# Nanobody substitutions against a trigger factor domain

The target was the FKBP-type PPIase domain of trigger factor from Pseudomonas fluorescens.

Target sequence: EDQLNIDFVGKVDGEAFAGGSAKGTQLVLGSNRMIPGFEDGLVGAKAGEERVLNLEFPADYQNLDLAGKAAEFTVTVNSVSEPKLP

Starting nanobody, numbered sequentially along the chain: QVQLVESGGGLVQPGGSLRLSCVASGFTFDSDPHIVMGWFRQAPGKEREGLSLINTNGGEYTSYSDSVKGRFTISRDNAKNTVYLQMNSLKPEDTAVYYCVAYDAYEIGLDAYWGQGTQVTVSS

The two are predicted to dock like this:
Amino acid sequence: EDQLNIDFVGKVDGEAFAGGSAKGTQLVLGSNRMIPGFEDGLVGAKAGEERVLNLEFPADYQNLDLAGKAAEFTVTVNSVSEPKLP
Amino acid sequence: QVQLVESGGGLVQPGGSLRLSCVASGFTFDSDPHIVMGWFRQAPGKEREGLSLINTNGGEYTSYSDSVKGRFTISRDNAKNTVYLQMNSLKPEDTAVYYCVAYDAYEIGLDAYWGQGTQVTVSS
């Protein structure tokens, strides 16, 4: 699975929220560390690409203020590499 | 390693009160800038439901679900690395296992730490 370095900005009801933005985040596609649909939305992405993901936080999400809410993420892919294997 | 241990559950009659405690270890409330703690519950046959949250660093921020607002109060004692849930005016529908949770509010992922839970039973 590809390893990505990404920037992203998330909005709920058109407004940025705490924790919804990051720069330089490393993400291995298939790791299942992100909310549902985030990784799937980046499959096949190339360095320099921007993608807009329309996702929903799980109803039982640990952050009560976000649980069940729809969010739009604008993701910039800074780099793409394959994970190194021993 | 992070561990959360809940206590204070038990059997109580409708209209009664209980105070739950959650002691955290493996991190210190005032040293991790974005760690939030909260309470969830899960009644038999139902999905886990979020009840309340509180930040552990800086000025106090709290939030409550509509189902418990006005009856439950979350608080913290950073010197004891402990979060509390004061539950008043308890009803039979509050019967559930209550879980403490800790997570980084500046992460949008699924990483969170959960306690093992404490049973609360509201019955006459």

Every effect on binding described here rests on computed structures and their computed assessment, not on an experiment.

## The binder residues facing target Q62 to L64

The first candidate carried A112G in CDR3, where the binder's alanine rested against target Q62. The substitution was predicted to destabilize the complex severely, and no reliable binding arrangement emerged. Glycine lacks alanine's methyl group and frees the backbone, so it may have both removed a contact and loosened the loop. A112 stayed.

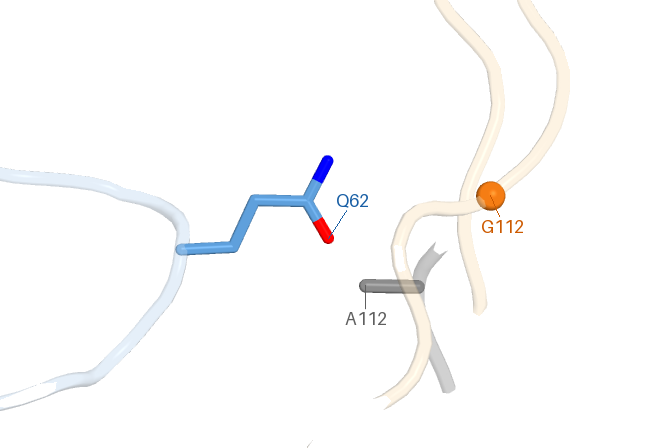
A112G beside target Q62, with the old side chain in gray, the new residue in orange and the target in blue. The close-ups each come from a single predicted structure, whose polar contacts are dashed; the discussion ignores those that don't recur across predictions.

Next came L53I in CDR2, at a leucine that lay against target L64. Predicted affinity was higher, and this candidate became the parent sequence. The isoleucine touched the same target leucine. Because it is similarly hydrophobic but branches closer to the backbone, a better fit is plausible, although the contacts did not reveal the cause.

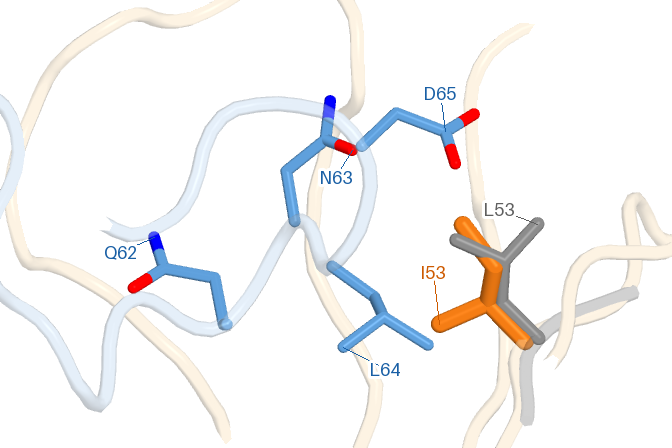
L53I with target Q62, N63, L64 and D65.

Y103F and L110Y were then combined in CDR3. Binder Y103 leaned on target Q62 and N63, while L110 nestled against target M34, I35 and Y61 and shared a backbone hydrogen bond with target R33. The pair was expected to hurt and was dropped. F103 kept the tyrosine's partners. Y110 held the backbone bond, but its ring lay against target P36 and P58 instead. Binder D111 also lost its backbone hydrogen bond to target Q62, and binder I108 gained one to target I35. Losing leucine's hydrophobic contacts was a possible cause, but this candidate alone could not separate the substitutions.

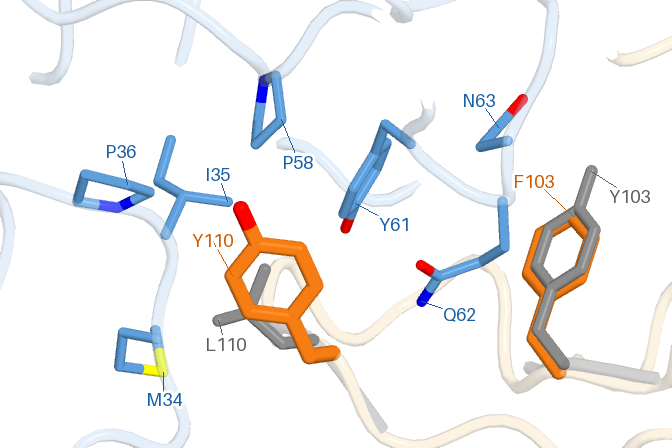
Y103F and L110Y among target M34, I35, P36, P58, Y61, Q62 and N63.

Y103S replaced the ring lying on target Q62 and N63 with a short polar side chain. The predicted effect was strongly negative, and the binder could not be placed with confidence. Serine retained a hydroxyl but probably could not supply the broad, flat surface that a ring offers to these amide-bearing residues.

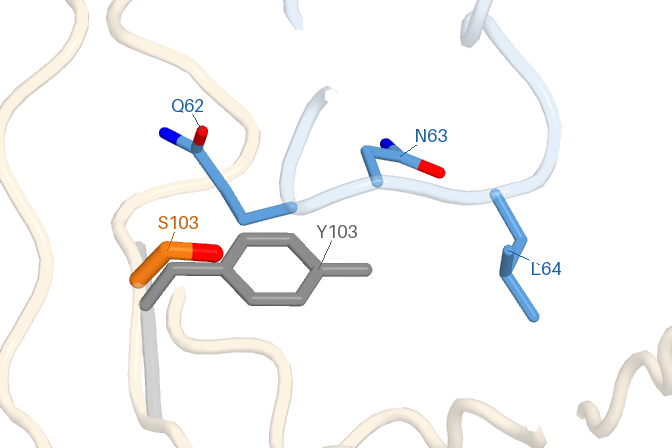
Y103S near target Q62, N63 and L64.

## CDR3 and the contacts around it

A105F put a large ring where the binder's alanine had only grazed target A18 and G19. This candidate was expected to be a much weaker binder, and it yielded no dependable model of the complex. Light contact need not mean spare room: the ring may have crowded the target or its own loop.

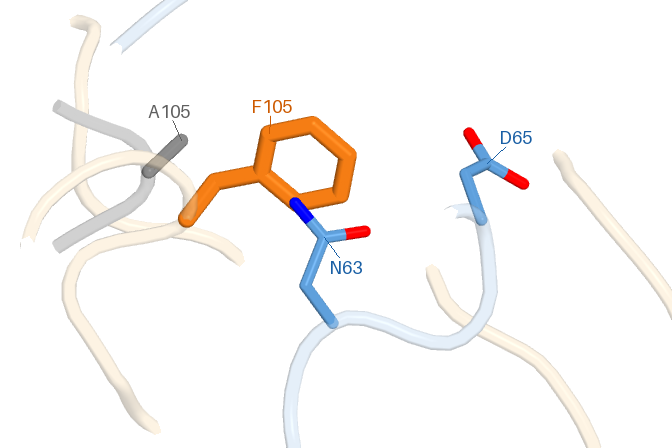
A105F laid onto the parent sequence's pose, near target N63 and D65.

Another candidate joined Y61N in CDR2 with G109L in CDR3. The binder's Y61 hydrogen-bonded to target D65, and the backbone of G109 bonded to Q62 and Y61 of the target. Predicted affinity was lower, so neither change was kept. N61 made no lasting target contact, whereas L109 preserved its backbone bonds and reached target M34. The backbone of binder I108 switched its hydrogen bond from target Y61 to I35. Either the lost bond to D65 or the added bulk could have been responsible.

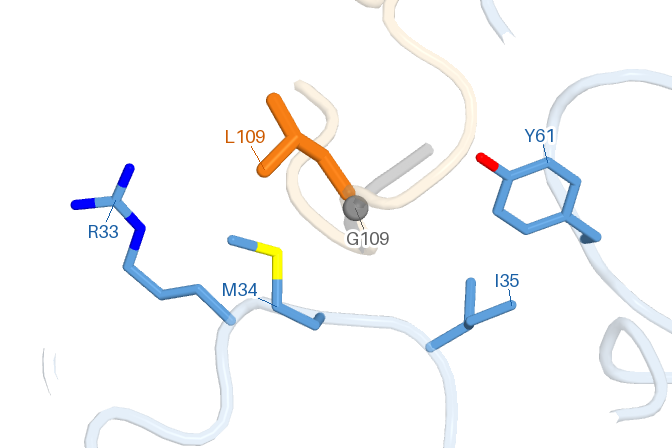
G109L with target R33, M34, I35 and Y61.

I108V and L110F altered two hydrophobic binder residues together. I108 sat in a pocket formed by target F8, M34, F38, F57 and F73, and L110 covered the adjoining M34, I35 and Y61. The combination was predicted to destabilize the complex greatly, leaving its geometry uncertain. Valine may have underfilled the pocket, or phenylalanine may have fitted poorly beside it; their effects were not separated.

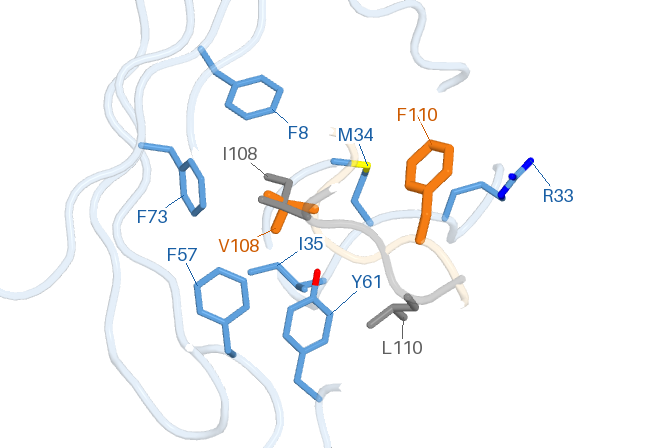
I108V and L110F among target F8, R33, M34, I35, F57, Y61 and F73.

L110K introduced a positive charge where leucine touched target M34, I35 and Y61. It was expected to hurt badly, and no convincing bound structure was found. Lysine's charge would likely be costly to bury against this nonpolar patch, especially next to the positively charged target R33.

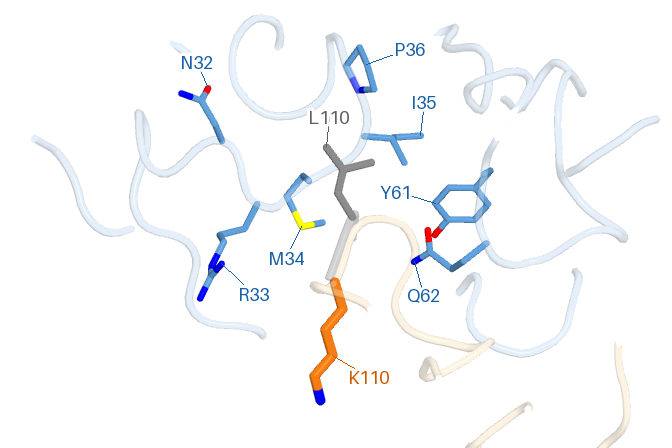
L110K superimposed on the parent sequence's pose, with target residues including R33, M34, I35 and Y61.

Y103F was then made alone, removing just the hydroxyl from the ring against target Q62 and N63. The predicted effect was positive, and F103 joined I53 in the parent sequence. The ring kept both partners, suggesting that the hydroxyl was unnecessary and perhaps costly to shield from water. This result also pointed to L110Y as the harmful member of the earlier pair.

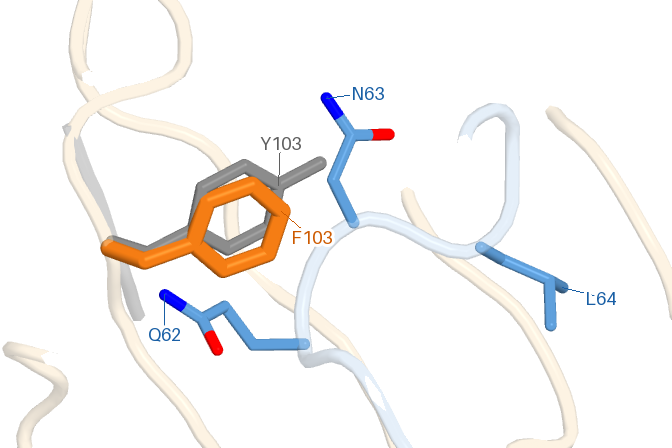
Y103F against target Q62, N63 and L64.

## The interface near target A18, G19 and D65

Y106P changed the CDR3 tyrosine that lay over target A18 and G19. Predicted affinity was far lower, with no trustworthy placement of the binder. Such small target residues leave their backbone accessible to a flat ring. Proline probably gave up that contact, and its restricted backbone may also have distorted the loop.

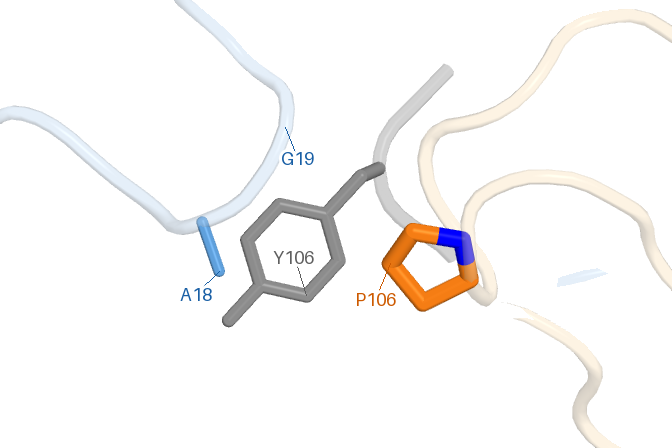
Y106P laid onto the parent sequence's pose, beside target A18 and G19.

Y61N returned on its own, replacing the binder tyrosine that both touched and hydrogen-bonded to target D65. Predicted affinity was essentially unchanged, and the parent sequence kept its tyrosine. The asparagine made no persistent target contact, so the original interaction apparently added little, as often happens when water can replace a hydrogen-bond partner. G109L thus became the likelier cause of the earlier pair's decline.

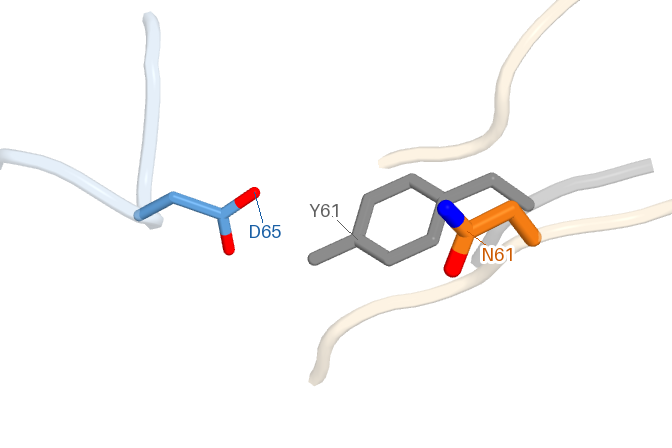
Binder Y61N near target D65.

## The aromatic pocket and its flanks

G109A added a methyl group at the binder position whose backbone bonded to target Y61 and Q62. It was expected neither to help nor to hurt, and it was not carried forward. Both bonds survived, and new backbone hydrogen bonds linked binder E107 to target Y61 and binder I108 to target I35. The position seemed to tolerate a small side chain, but the extra bonds brought no evident benefit.

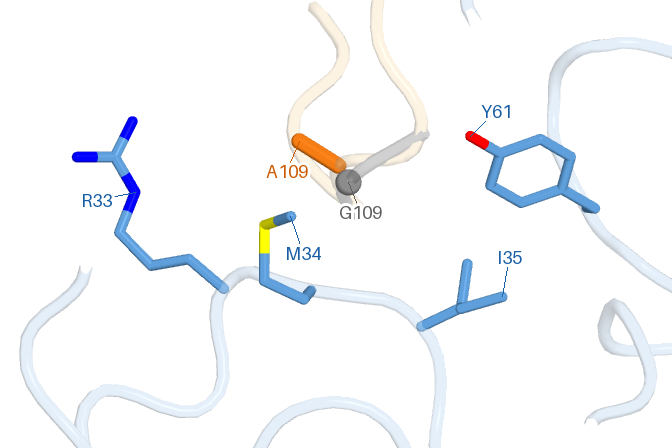
G109A with target R33, M34, I35 and Y61.

I108Y replaced the pocket-filling isoleucine, which in this parent sequence touched target F8, F17, M34, F38, F57 and F73. The predicted effect was large and negative, and the binding mode was unresolved. Although aromatic residues lined the pocket, tyrosine was probably too long and rigid for it, and its hydroxyl would be poorly suited to a nonpolar interior.

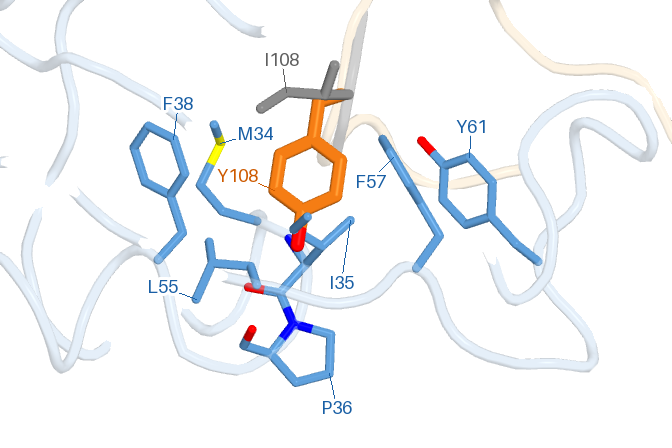
I108Y overlaid on the parent sequence's pose, among target M34, I35, P36, F38, L55, F57 and Y61.

F103I was paired with A112G, changing two binder residues that met target Q62, with F103 also touching N63. The candidate was expected to be a far weaker binder, and its contacts could not be reliably assigned. Since A112G had been very damaging alone, the result said little about isoleucine at position 103.

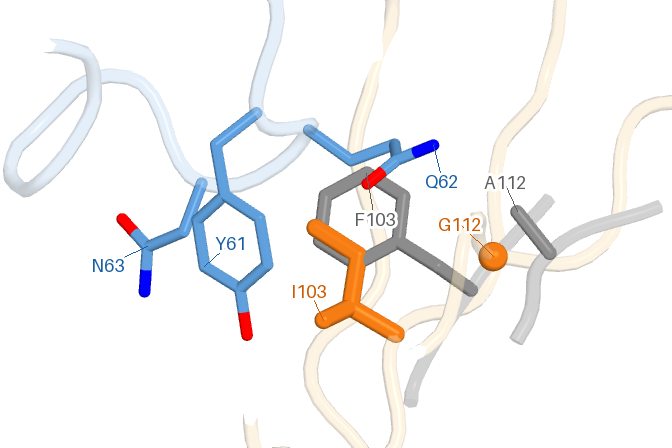
F103I and A112G around target Y61, Q62 and N63.

Y106S and I108Q together removed the ring over target A18 and G19 and put an amide in place of the isoleucine in the phenylalanine-rich pocket. They were predicted to destabilize the complex sharply, and no credible bound arrangement remained. Lost ring contact and burial of a polar group were both reasonable explanations, though neither was isolated.

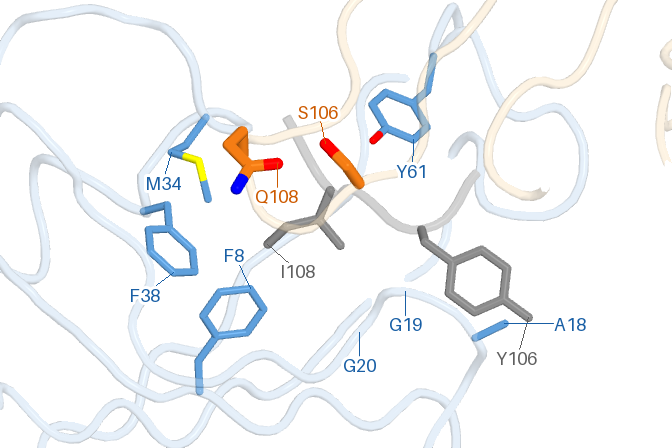
Y106S and I108Q laid onto the parent sequence's pose, with target F8, A18, G19, G20, M34, F38 and Y61.

A105V modestly enlarged the binder alanine that now brushed target A18, G19 and N63. It was expected to hurt severely, and the binder's position on the target became uncertain. With valine and phenylalanine both poorly tolerated, this site appeared to need a small residue, either for lack of space or to preserve the loop's shape.

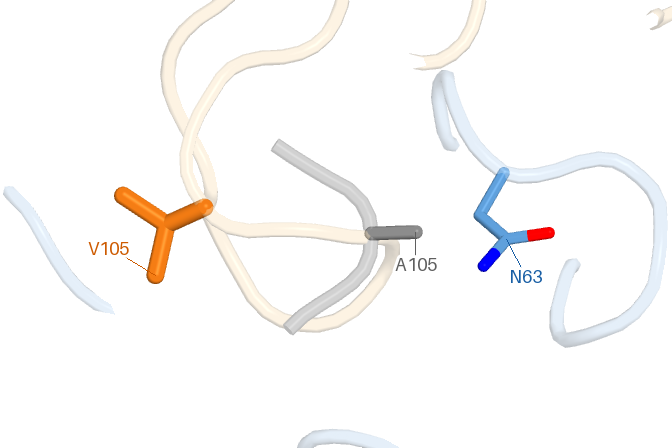
A105V superimposed on the parent sequence's pose, beside target N63.

F103T exchanged the ring on target Q62 and N63 for a small, branched, polar side chain. Predicted affinity was much lower, and the complex could not be modelled with confidence. Threonine echoed serine here, strengthening the inference that this surface favored an aromatic ring.

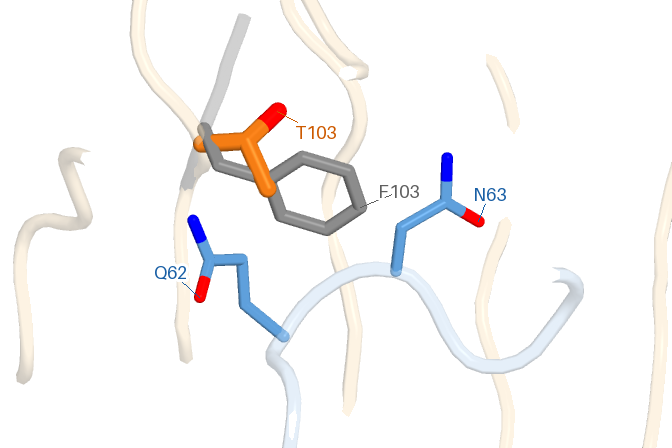
F103T overlaid on the parent sequence's pose, against target Q62 and N63.

## The pocket rim at target Y61 and R33

V36R in CDR1 came with E107S in CDR3. Binder V36 had no consistent contact with the target, and E107 only skimmed target G19 and Y61. The pair was predicted to stabilize the complex, and both entered the parent sequence. R36 still made no sustained target contact. The backbone of S107 hydrogen-bonded to target Y61, while that of binder I108 traded target Y61 for the backbone of I35.

Serine may have let the loop settle, or the more positive net charge may have suited this acidic target, but neither substitution could be credited alone. The bond to I35 was not a sufficient explanation, having also appeared in candidates with neutral or negative predicted effects.

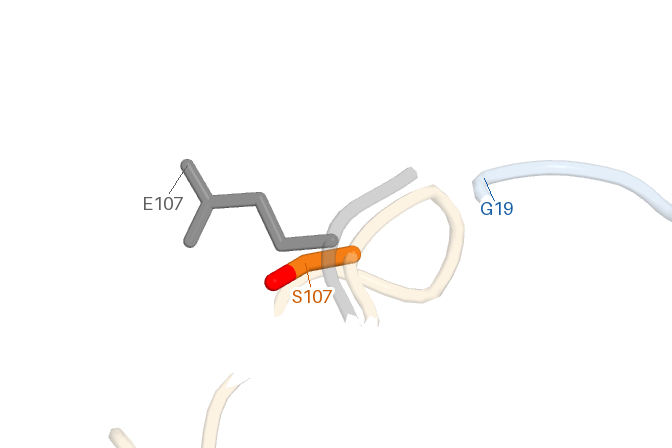
E107S near target G19.

L110H placed a polar ring where leucine lay against target R33, M34, I35 and Y61. This candidate was expected to be a weaker binder, and leucine was retained. Histidine kept the backbone bond with target R33, touched N32, R33 and M34, and added a hydrogen bond to the backbone of N32. It no longer reached target I35 or Y61, and the new polar contact apparently did not repay that loss.

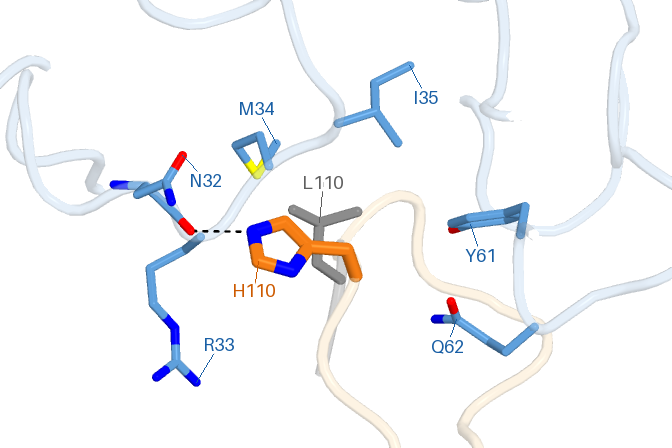
L110H with target N32, R33, M34, I35, Y61 and Q62.

## The whole interface

The best design overall carried V36R, L53I, Y103F and E107S. Its predicted affinity was far higher than that of the starting nanobody, and its interface was modelled with moderate confidence.

Final sequence: QVQLVESGGGLVQPGGSLRLSCVASGFTFDSDPHIRMGWFRQAPGKEREGLSIINTNGGEYTSYSDSVKGRFTISRDNAKNTVYLQMNSLKPEDTAVYYCVAFDAYSIGLDAYWGQGTQVTVSS

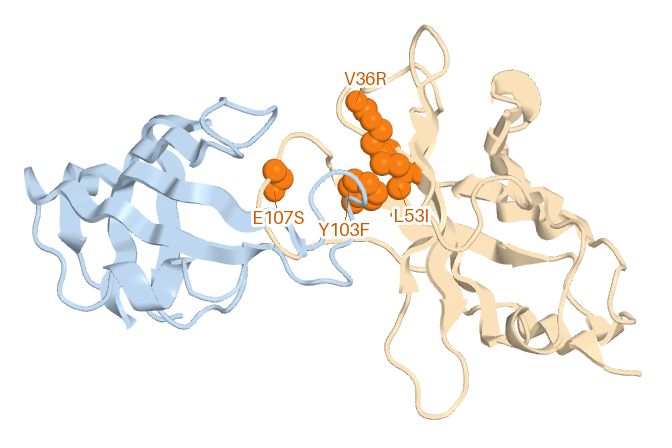
The final complex, with the target in pale blue, the binder in pale orange and side chains that differ from the start as orange spheres.

The predictions favored an interface carried by CDR3, with branched aliphatic side chains at its center: I108 in the target's phenylalanine-rich pocket and L110 across target M34, I35 and Y61. Around them, they favored flat rings, with F103 on target Q62 and N63 and Y106 on target A18. Small residues suited the remaining tested spots in the loop: alanine at 105 and 112, glycine or alanine at 109, and serine at 107, which was assessed only together with R36.

Outside CDR3, isoleucine was preferred to leucine at position 53, against target L64, while the binder's Y61 was replaceable. The final model also had salt bridges from binder D111 to target R33 and from binder R48 to target D60, with binder F40 against target D60 and Q62 and binder S63 bonded to target D65. These positions were never varied, so their importance remained untested.

The predictions argued against polar or aromatic replacements at 108 and 110, small polar residues at 103, added bulk at 105, proline at 106, glycine at 112 and probably leucine at 109. On this target, they favored preserving a close hydrophobic fit over simply adding hydrogen bonds.